# Changes to a nanobody against a signal recognition particle protein

The target was the signal recognition particle protein from Eubacteriales.

Target sequence: MFERLGGNIQKKKLEKALEMLRNESPQELRRKLGQMDTQEILQKIDEFDPRKLNQMGISLDEIKSKVTERDFEKLVQVLGPDGAIIAQRLKSLLK

Starting nanobody: QVQLVESGGGLVQAGDSLRLACAASGIIFSNYDMGWFRQAPGKEREYIARIETDGDTAYYADSVKGRYTISRDNAKNTAYLQMNSLKPEDTANYYCAAEPVNILSVILGGYDYWGQGTQVTVSS

The predicted pose of the binder on its target:
């Protein structure tokens, strides 16, 4: 649907989300991410389905190609006590 | 408790305009991109418009570009869809949805919250 200029929305969202992760302060990131409950995040990881990504117009391979080890380290810093578990589970999904 | 409530749907004639509203509660609204989708009977849900958190950047499906305008009022926790020059093929149930803008939401899935929908019926 948005595949023309507007149809690359999911790719643009990935780029914007990575830019925010890399460039914003940990305090601002914690404020934005702190609305998400850890148990809800873990449940979404357990329910993860690559077909849902494809339906939104982005592939797991595209995400893998852009997300770095430093991005996961930043997530650990930002997500607090549960960050290491969440980041490890996400990293496992993206291997 | 997060709640998205659409309003403004109804029965109209071809060529008419309608304005839909999506009132949000239970979230920090300014942290979410807002989207509008529609689903006609027997068809797949169609993503038709999206507006970024600050209200300055909007995206549209080709099927509605030039006729629809998405906007938001962050002080009122409300997103809007102005629909002009309506056609019978615009008949659908219209849903708003909210997606947090962060890397977790991009990886794990798009829109976290959905409204129940508001019906728009356009007669010839």

All structures and binding outcomes here were predicted computationally, and none was measured in an experiment.

## 1. Ser30→Asp

Applied to the starting nanobody, Ser30→Asp was predicted to benefit binding. Neither side chain at this CDR1 position made a lasting contact, so there was no direct explanation, although nearby binder Ile28 gained packing against target Arg31. This mutant became the reference, the design on which further changes were made and judged.

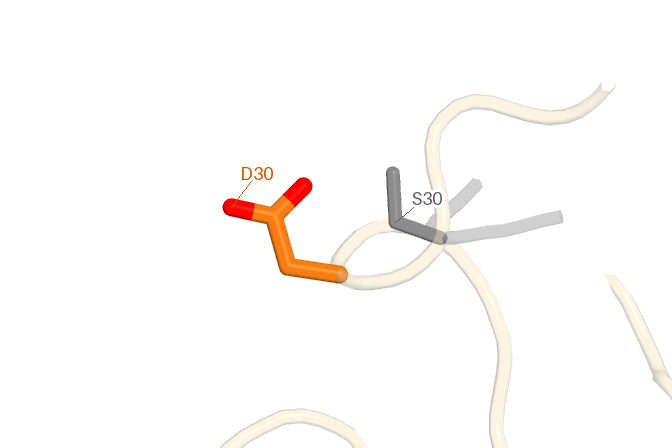
Ser30→Asp, with the old side chain gray and the new one orange; target residues, blue in the close-ups, are too distant to appear here. Dashes in these pictures mark polar contacts in a single prediction; the text goes by what most predictions agree on, which may be fewer bonds.

## 2. Pro100→Leu/Val101→Trp

When Pro100→Leu/Val101→Trp was made in CDR3, predicted affinity fell sharply. Binder Val101 had rested against target Lys16, while Pro100 had no consistent partner, and the mutant could not be placed reliably. The bulky indole may not have fitted, or losing proline may have loosened the loop. Both changes were dropped.

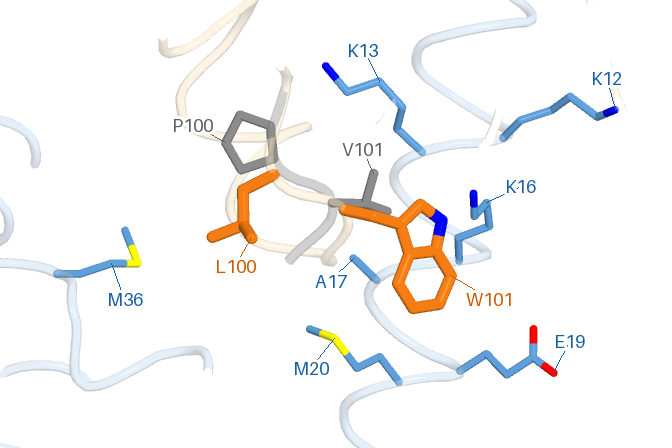
Pro100→Leu/Val101→Trp laid onto the earlier pose, with target Lys13, Lys16, Ala17 and Met20.

## 3. Tyr59→Leu

The Tyr59→Leu mutant was predicted to associate less readily than the reference and was set aside. The CDR2 tyrosine had lain against target Leu5 and Lys12 and hydrogen-bonded to the lysine, whereas leucine touched only target Ile9. A flat ring probably covered this helical surface better than a shorter, branched side chain.

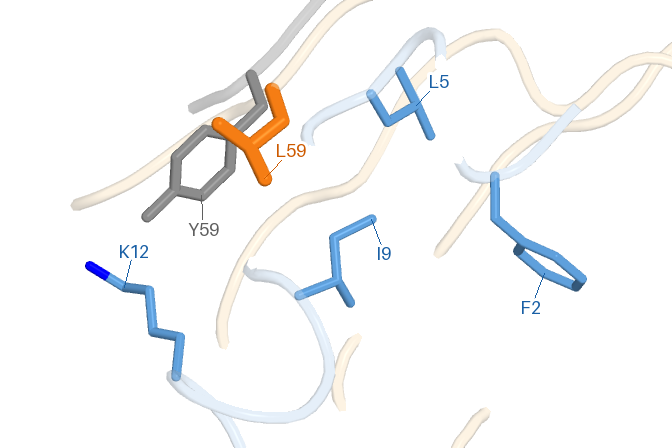
Tyr59→Leu beside target Phe2, Leu5, Ile9 and Lys12.

## 4. Leu104→Gly

In CDR3, Leu104→Gly was predicted to be highly detrimental to binding and was not kept. The leucine had sat among target Met36, Leu79 and Leu90; with glycine, no dependable binding pose emerged. Removing the side chain presumably emptied a hydrophobic pocket and made the loop more flexible.

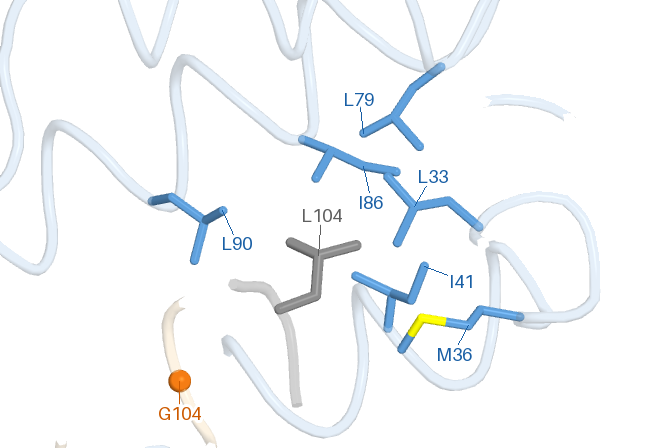
Leu104→Gly superposed on the earlier pose, among target Met36, Ile41, Leu79 and Leu90.

## 5. Tyr111→Phe

With Tyr111→Phe, computed affinity climbed. The CDR3 tyrosine had contacted target Met36 and Lys44, and phenylalanine kept both while adding Glu40 and Ile41. Binder Ile107 also gained target Leu90. Without its hydroxyl, the ring may have settled more easily against the nonpolar parts of these side chains. The change was carried forward.

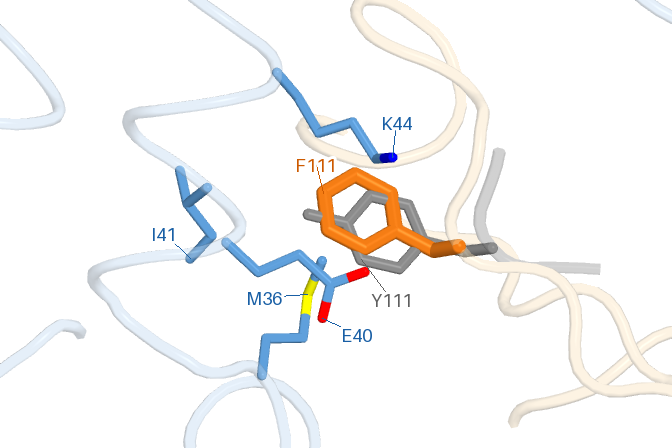
Tyr111→Phe with target Met36, Glu40, Ile41 and Lys44.

## 6. Ile107→Glu

The Ile107→Glu mutant was expected to bind far less readily than the reference and was discarded. This CDR3 isoleucine had nestled against target Ile63, Leu90 and Leu94, and the mutant gave no convincing complex. Stripping water from a carboxylate to bury it among aliphatic side chains was probably too costly.

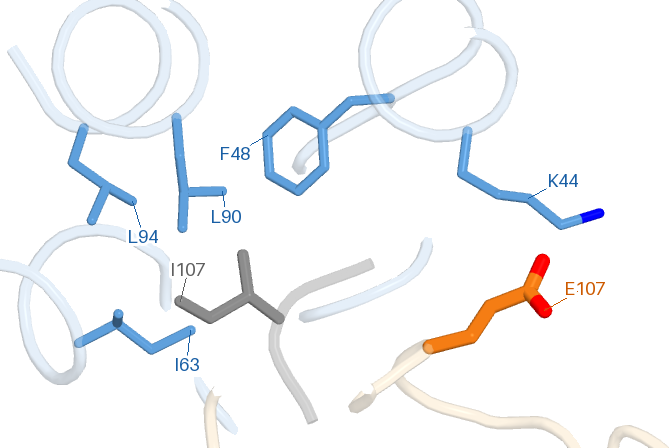
Ile107→Glu laid onto the earlier pose, near target Phe48, Ile63, Leu90 and Leu94.

## 7. Asn102→Phe

Applied to the reference, Asn102→Phe was predicted to harm binding and was left behind. The CDR3 asparagine had touched target Leu33, while phenylalanine also reached Met20, Lys32 and Met36. These broader contacts did not explain the loss, though the ring might have crowded the neighboring loop residues.

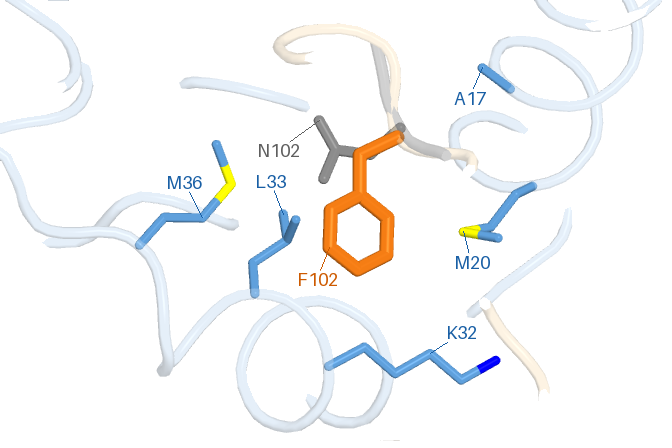
Asn102→Phe with target Met20, Lys32, Leu33 and Met36.

## 8. Leu108→Ser

When Leu108→Ser was introduced, modelled affinity dropped steeply, so leucine stayed. It had anchored this part of CDR3 against target Lys44 and Ile45, and without it the binder's placement became uncertain. Serine was likely too small and polar to cover the isoleucine and the lysine's hydrocarbon stem.

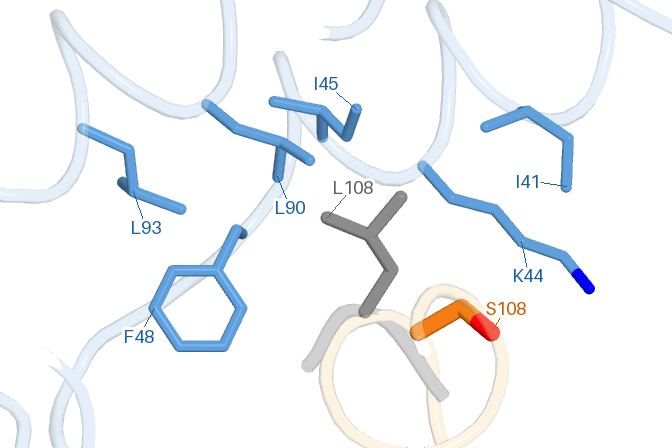
Leu108→Ser near target Ile41, Lys44, Ile45 and Phe48.

## 9. Glu99→Asp

The Glu99→Asp mutant was predicted to associate more readily than the reference, and replaced it. Aspartate preserved the salt bridge from CDR3 to target Lys13 and added contact with target Phe2. Hydrogen bonds appeared from the backbone of binder Pro100 to target Lys13 and from binder Asn31 to target Lys32, while one from binder Gly110 to target Lys44 was lost. The shorter acid may have drawn Lys13 toward the loop backbone.

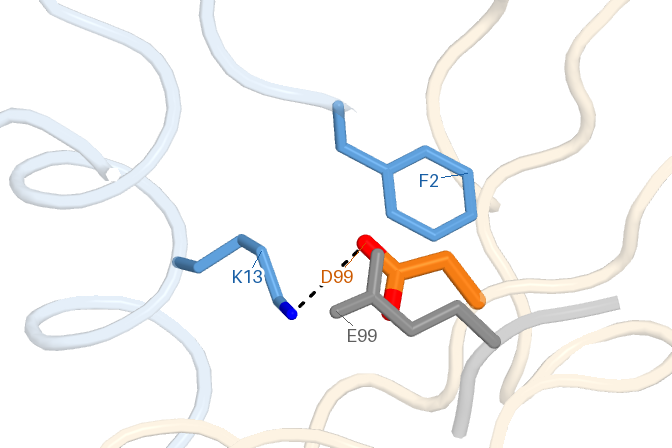
Glu99→Asp with target Phe2 and Lys13.

## 10. Val106→Met

In this binder, Val106→Met was predicted to be very damaging to binding and was rejected. The CDR3 valine had fitted against target Lys13 and Leu14; methionine exchanged Leu14 for Ala17. Among other losses, binder Ile107 let go of target Ile63, suggesting that the longer side chain disturbed the seating of the loop.

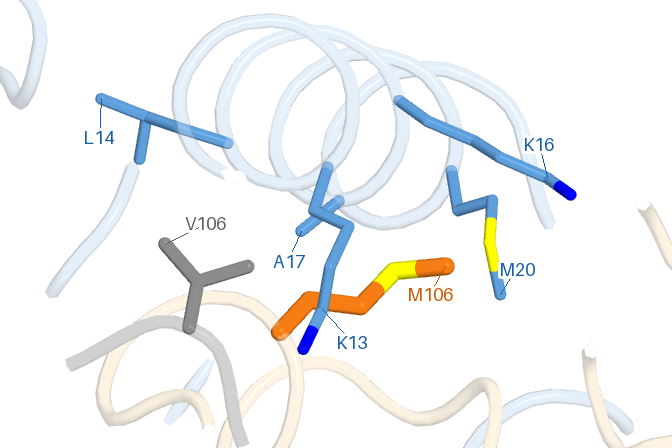
Val106→Met beside target Lys13, Leu14 and Ala17.

## 11. Thr53→Ile/Leu104→Phe

With Thr53→Ile/Leu104→Phe, predicted affinity rose, and both changes entered the reference. In CDR2, isoleucine traded threonine's hydrogen bond to target Lys16 for packing against Lys16 and Met20. In CDR3, phenylalanine kept leucine's contacts with target Met36, Ile41, Leu79 and Leu90 and added Leu75 and Ile86. Fuller hydrophobic packing apparently outweighed polar contacts lost elsewhere, including the salt bridge from binder Asp33 to target Lys16. Neither change was tested alone, so the credit could not be divided.

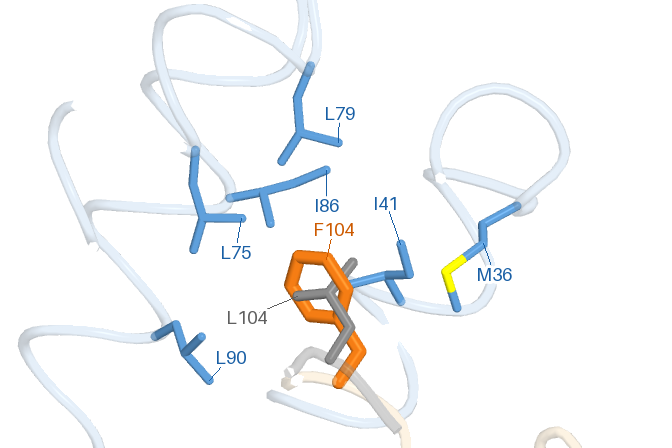
Leu104→Phe among target Met36, Ile41, Leu75, Leu79, Ile86 and Leu90.

## 12. Gly109→Tyr

The Gly109→Tyr mutant was computed to bind much less readily than the reference and was dropped. The CDR3 glycine had only grazed target Lys44. Tyrosine reached target Phe48, Lys52, Leu53 and Met56 and hydrogen-bonded to the Asp49 backbone, while binder Phe37 lost target Phe2. The contacts alone did not account for so large a loss; perhaps the loop needed glycine's small size or backbone freedom.

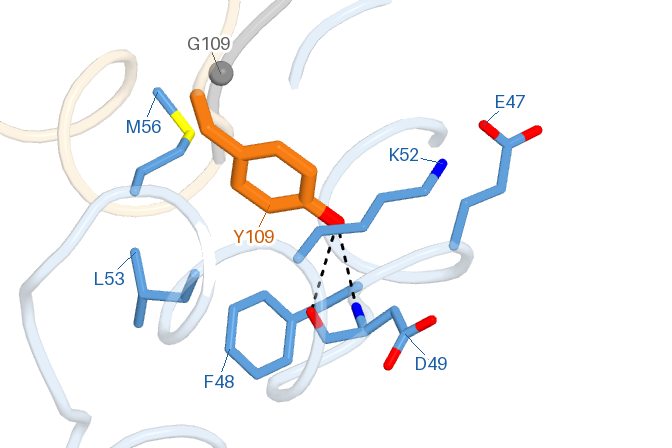
Gly109→Tyr with target Phe48, Asp49, Lys52, Leu53 and Met56.

## 13. Tyr59→Phe

Applied to CDR2, Tyr59→Phe was predicted to be neutral for binding, and tyrosine was retained. Both rings covered target Leu5, Ile9 and Lys12. Together with the earlier leucine mutant, this suggested that the aromatic ring mattered and the hydroxyl was dispensable.

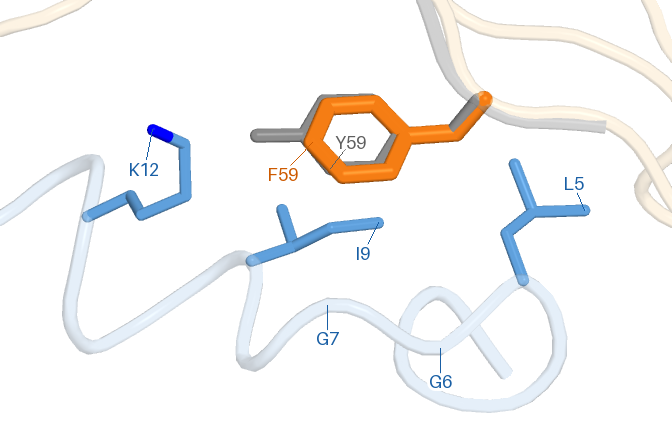
Tyr59→Phe beside target Leu5, Ile9 and Lys12.

## 14. Ile28→Ser

When Ile28→Ser was made, predicted affinity was preserved, and the reference stood. The CDR1 isoleucine had leaned on target Arg31, Lys32 and Gln35. Serine instead hydrogen-bonded to Arg31 and made a backbone hydrogen bond with Gln35, while binder Asp30 gained a salt bridge to Arg31. Polar contacts seemed to compensate for the lost packing.

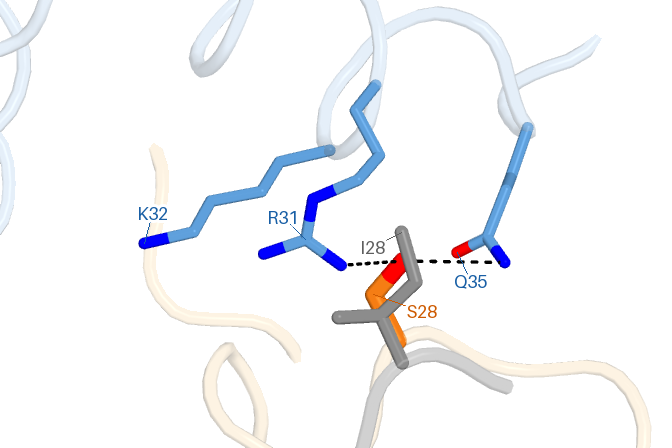
Ile28→Ser with target Arg31, Lys32 and Gln35.

## 15. Ile107→Val/Gly110→Asp

The CDR3 mutant Ile107→Val/Gly110→Asp was predicted to associate far less readily than the reference and was not kept. Isoleucine had reached target Phe48, Ile63, Leu90 and Leu94, but valine met only Ile45 and Phe48. Glycine had brushed target Glu40 and Lys44, whereas aspartate hydrogen-bonded to Gln10 and paired with Lys13. Binder Ile103 also left target Val67 and Leu75. The loop appeared to have moved within its site, and either change could have been responsible.

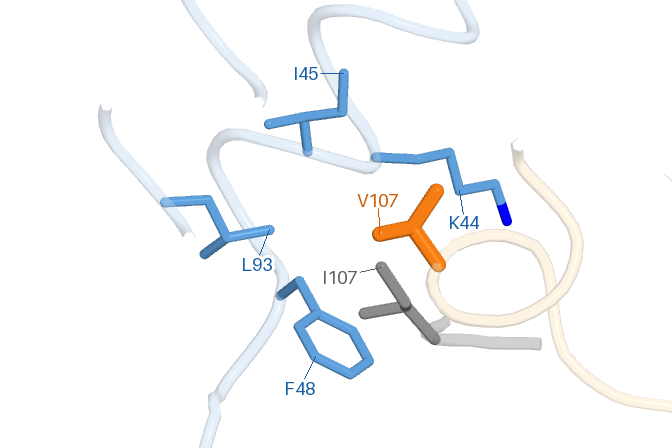
Ile107→Val, with the old binder laid onto the new pose, near target Lys44, Ile45, Phe48 and Leu93.

## 16. Ile107→Pro

Introduced alone, Ile107→Pro was predicted to be severely detrimental to binding, so isoleucine remained. Proline held target Phe48 but lost Ile63, Leu90 and Leu94, and binder Ser105 lost its hydrogen bond to target Lys13. Proline probably lacked the reach for this pocket and may also have distorted the backbone.

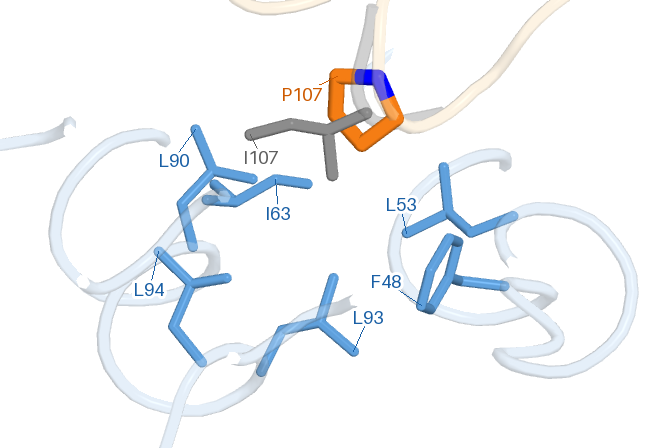
Ile107→Pro with target Phe48, Ile63, Leu90 and Leu94.

## 17. Glu52→Tyr

With Glu52→Tyr, computed affinity held about level, and the change was not adopted. The CDR2 glutamate had made only glancing contact with target Lys12, and tyrosine packed against it. Other contacts appeared, including binder Tyr47 with target Ile9, but binder Ile53 lost target Met20, so gains and losses may have cancelled.

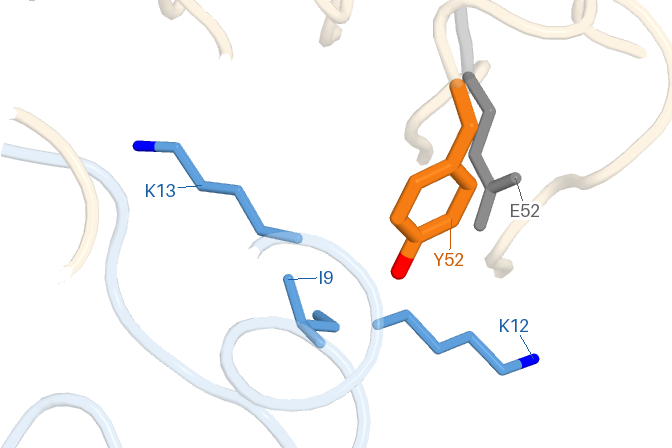
Glu52→Tyr beside target Ile9, Lys12 and Lys13.

## 18. Gly109→Asp

The Gly109→Asp mutant was expected to bind far less readily than the reference and was discarded. Glycine's marginal contact with target Lys44 gave way to an equally faint one with Lys52, and the binder shifted. Its Ile28 lost target Lys32 and Gln35, and its Phe37 lost target Phe2. Two very different replacements had now fared badly, pointing to a need for glycine itself.

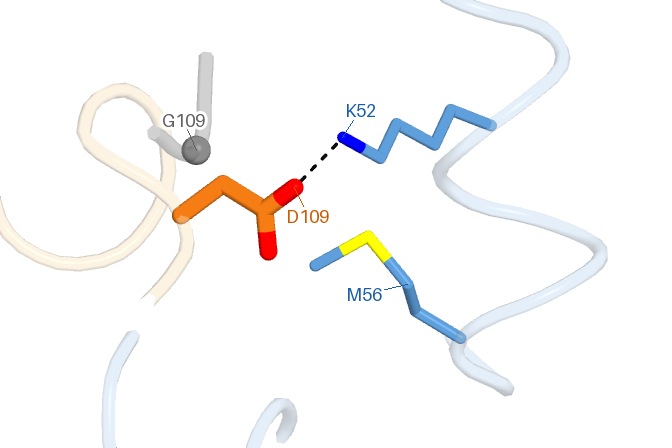
Gly109→Asp with target Lys52 and Met56.

## The final design and what the target wanted

The best design came from mutant 11 and carried Ser30→Asp/Thr53→Ile/Glu99→Asp/Leu104→Phe/Tyr111→Phe. It was predicted to bind far better than the starting nanobody, with a confidently modelled interface.

Final sequence: QVQLVESGGGLVQAGDSLRLACAASGIIFDNYDMGWFRQAPGKEREYIARIEIDGDTAYYADSVKGRYTISRDNAKNTAYLQMNSLKPEDTANYYCAADPVNIFSVILGGFDYWGQGTQVTVSS

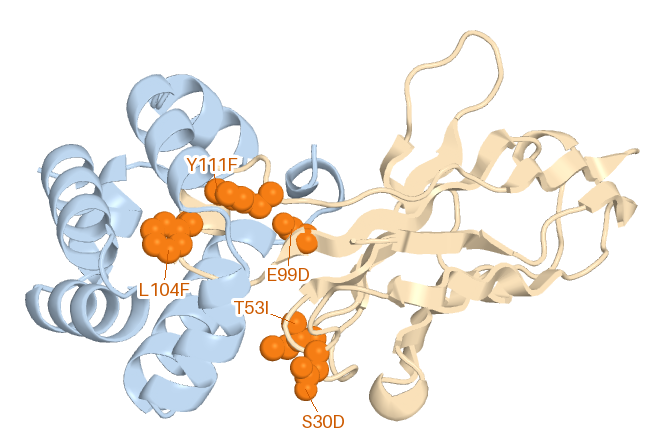
The final complex, with the target pale blue, the binder pale orange and side chains that differ from the start as orange spheres.

The predictions favored a hydrophobic CDR3 seated among the target's helices. Binder position 104 needed a large nonpolar side chain for the pocket around target Met36, Leu79 and Leu90. Binder Ile107 supplied the reach to target Ile63 and Leu94, while binder Leu108 and Phe111 covered the surface around target Lys44. Beside this core, binder position 99 did better with the shorter acid, aspartate, paired with target Lys13.

Outside CDR3, the predictions favored an aromatic ring at binder position 59 and, for unclear reasons, aspartate at 30. Isoleucine at 53 was supported only together with Phe104, and positions 28 and 52 each tolerated quite different chemistry.

They disfavored stripping the hydrophobic side chains from binder positions 104 and 108, placing an acid or proline at 107, enlarging 102, 106 or the 100–101 pair, and replacing Gly109. Extra contacts were not enough in themselves: the favored designs filled the hydrophobic pockets while apparently leaving the seating of CDR3 intact.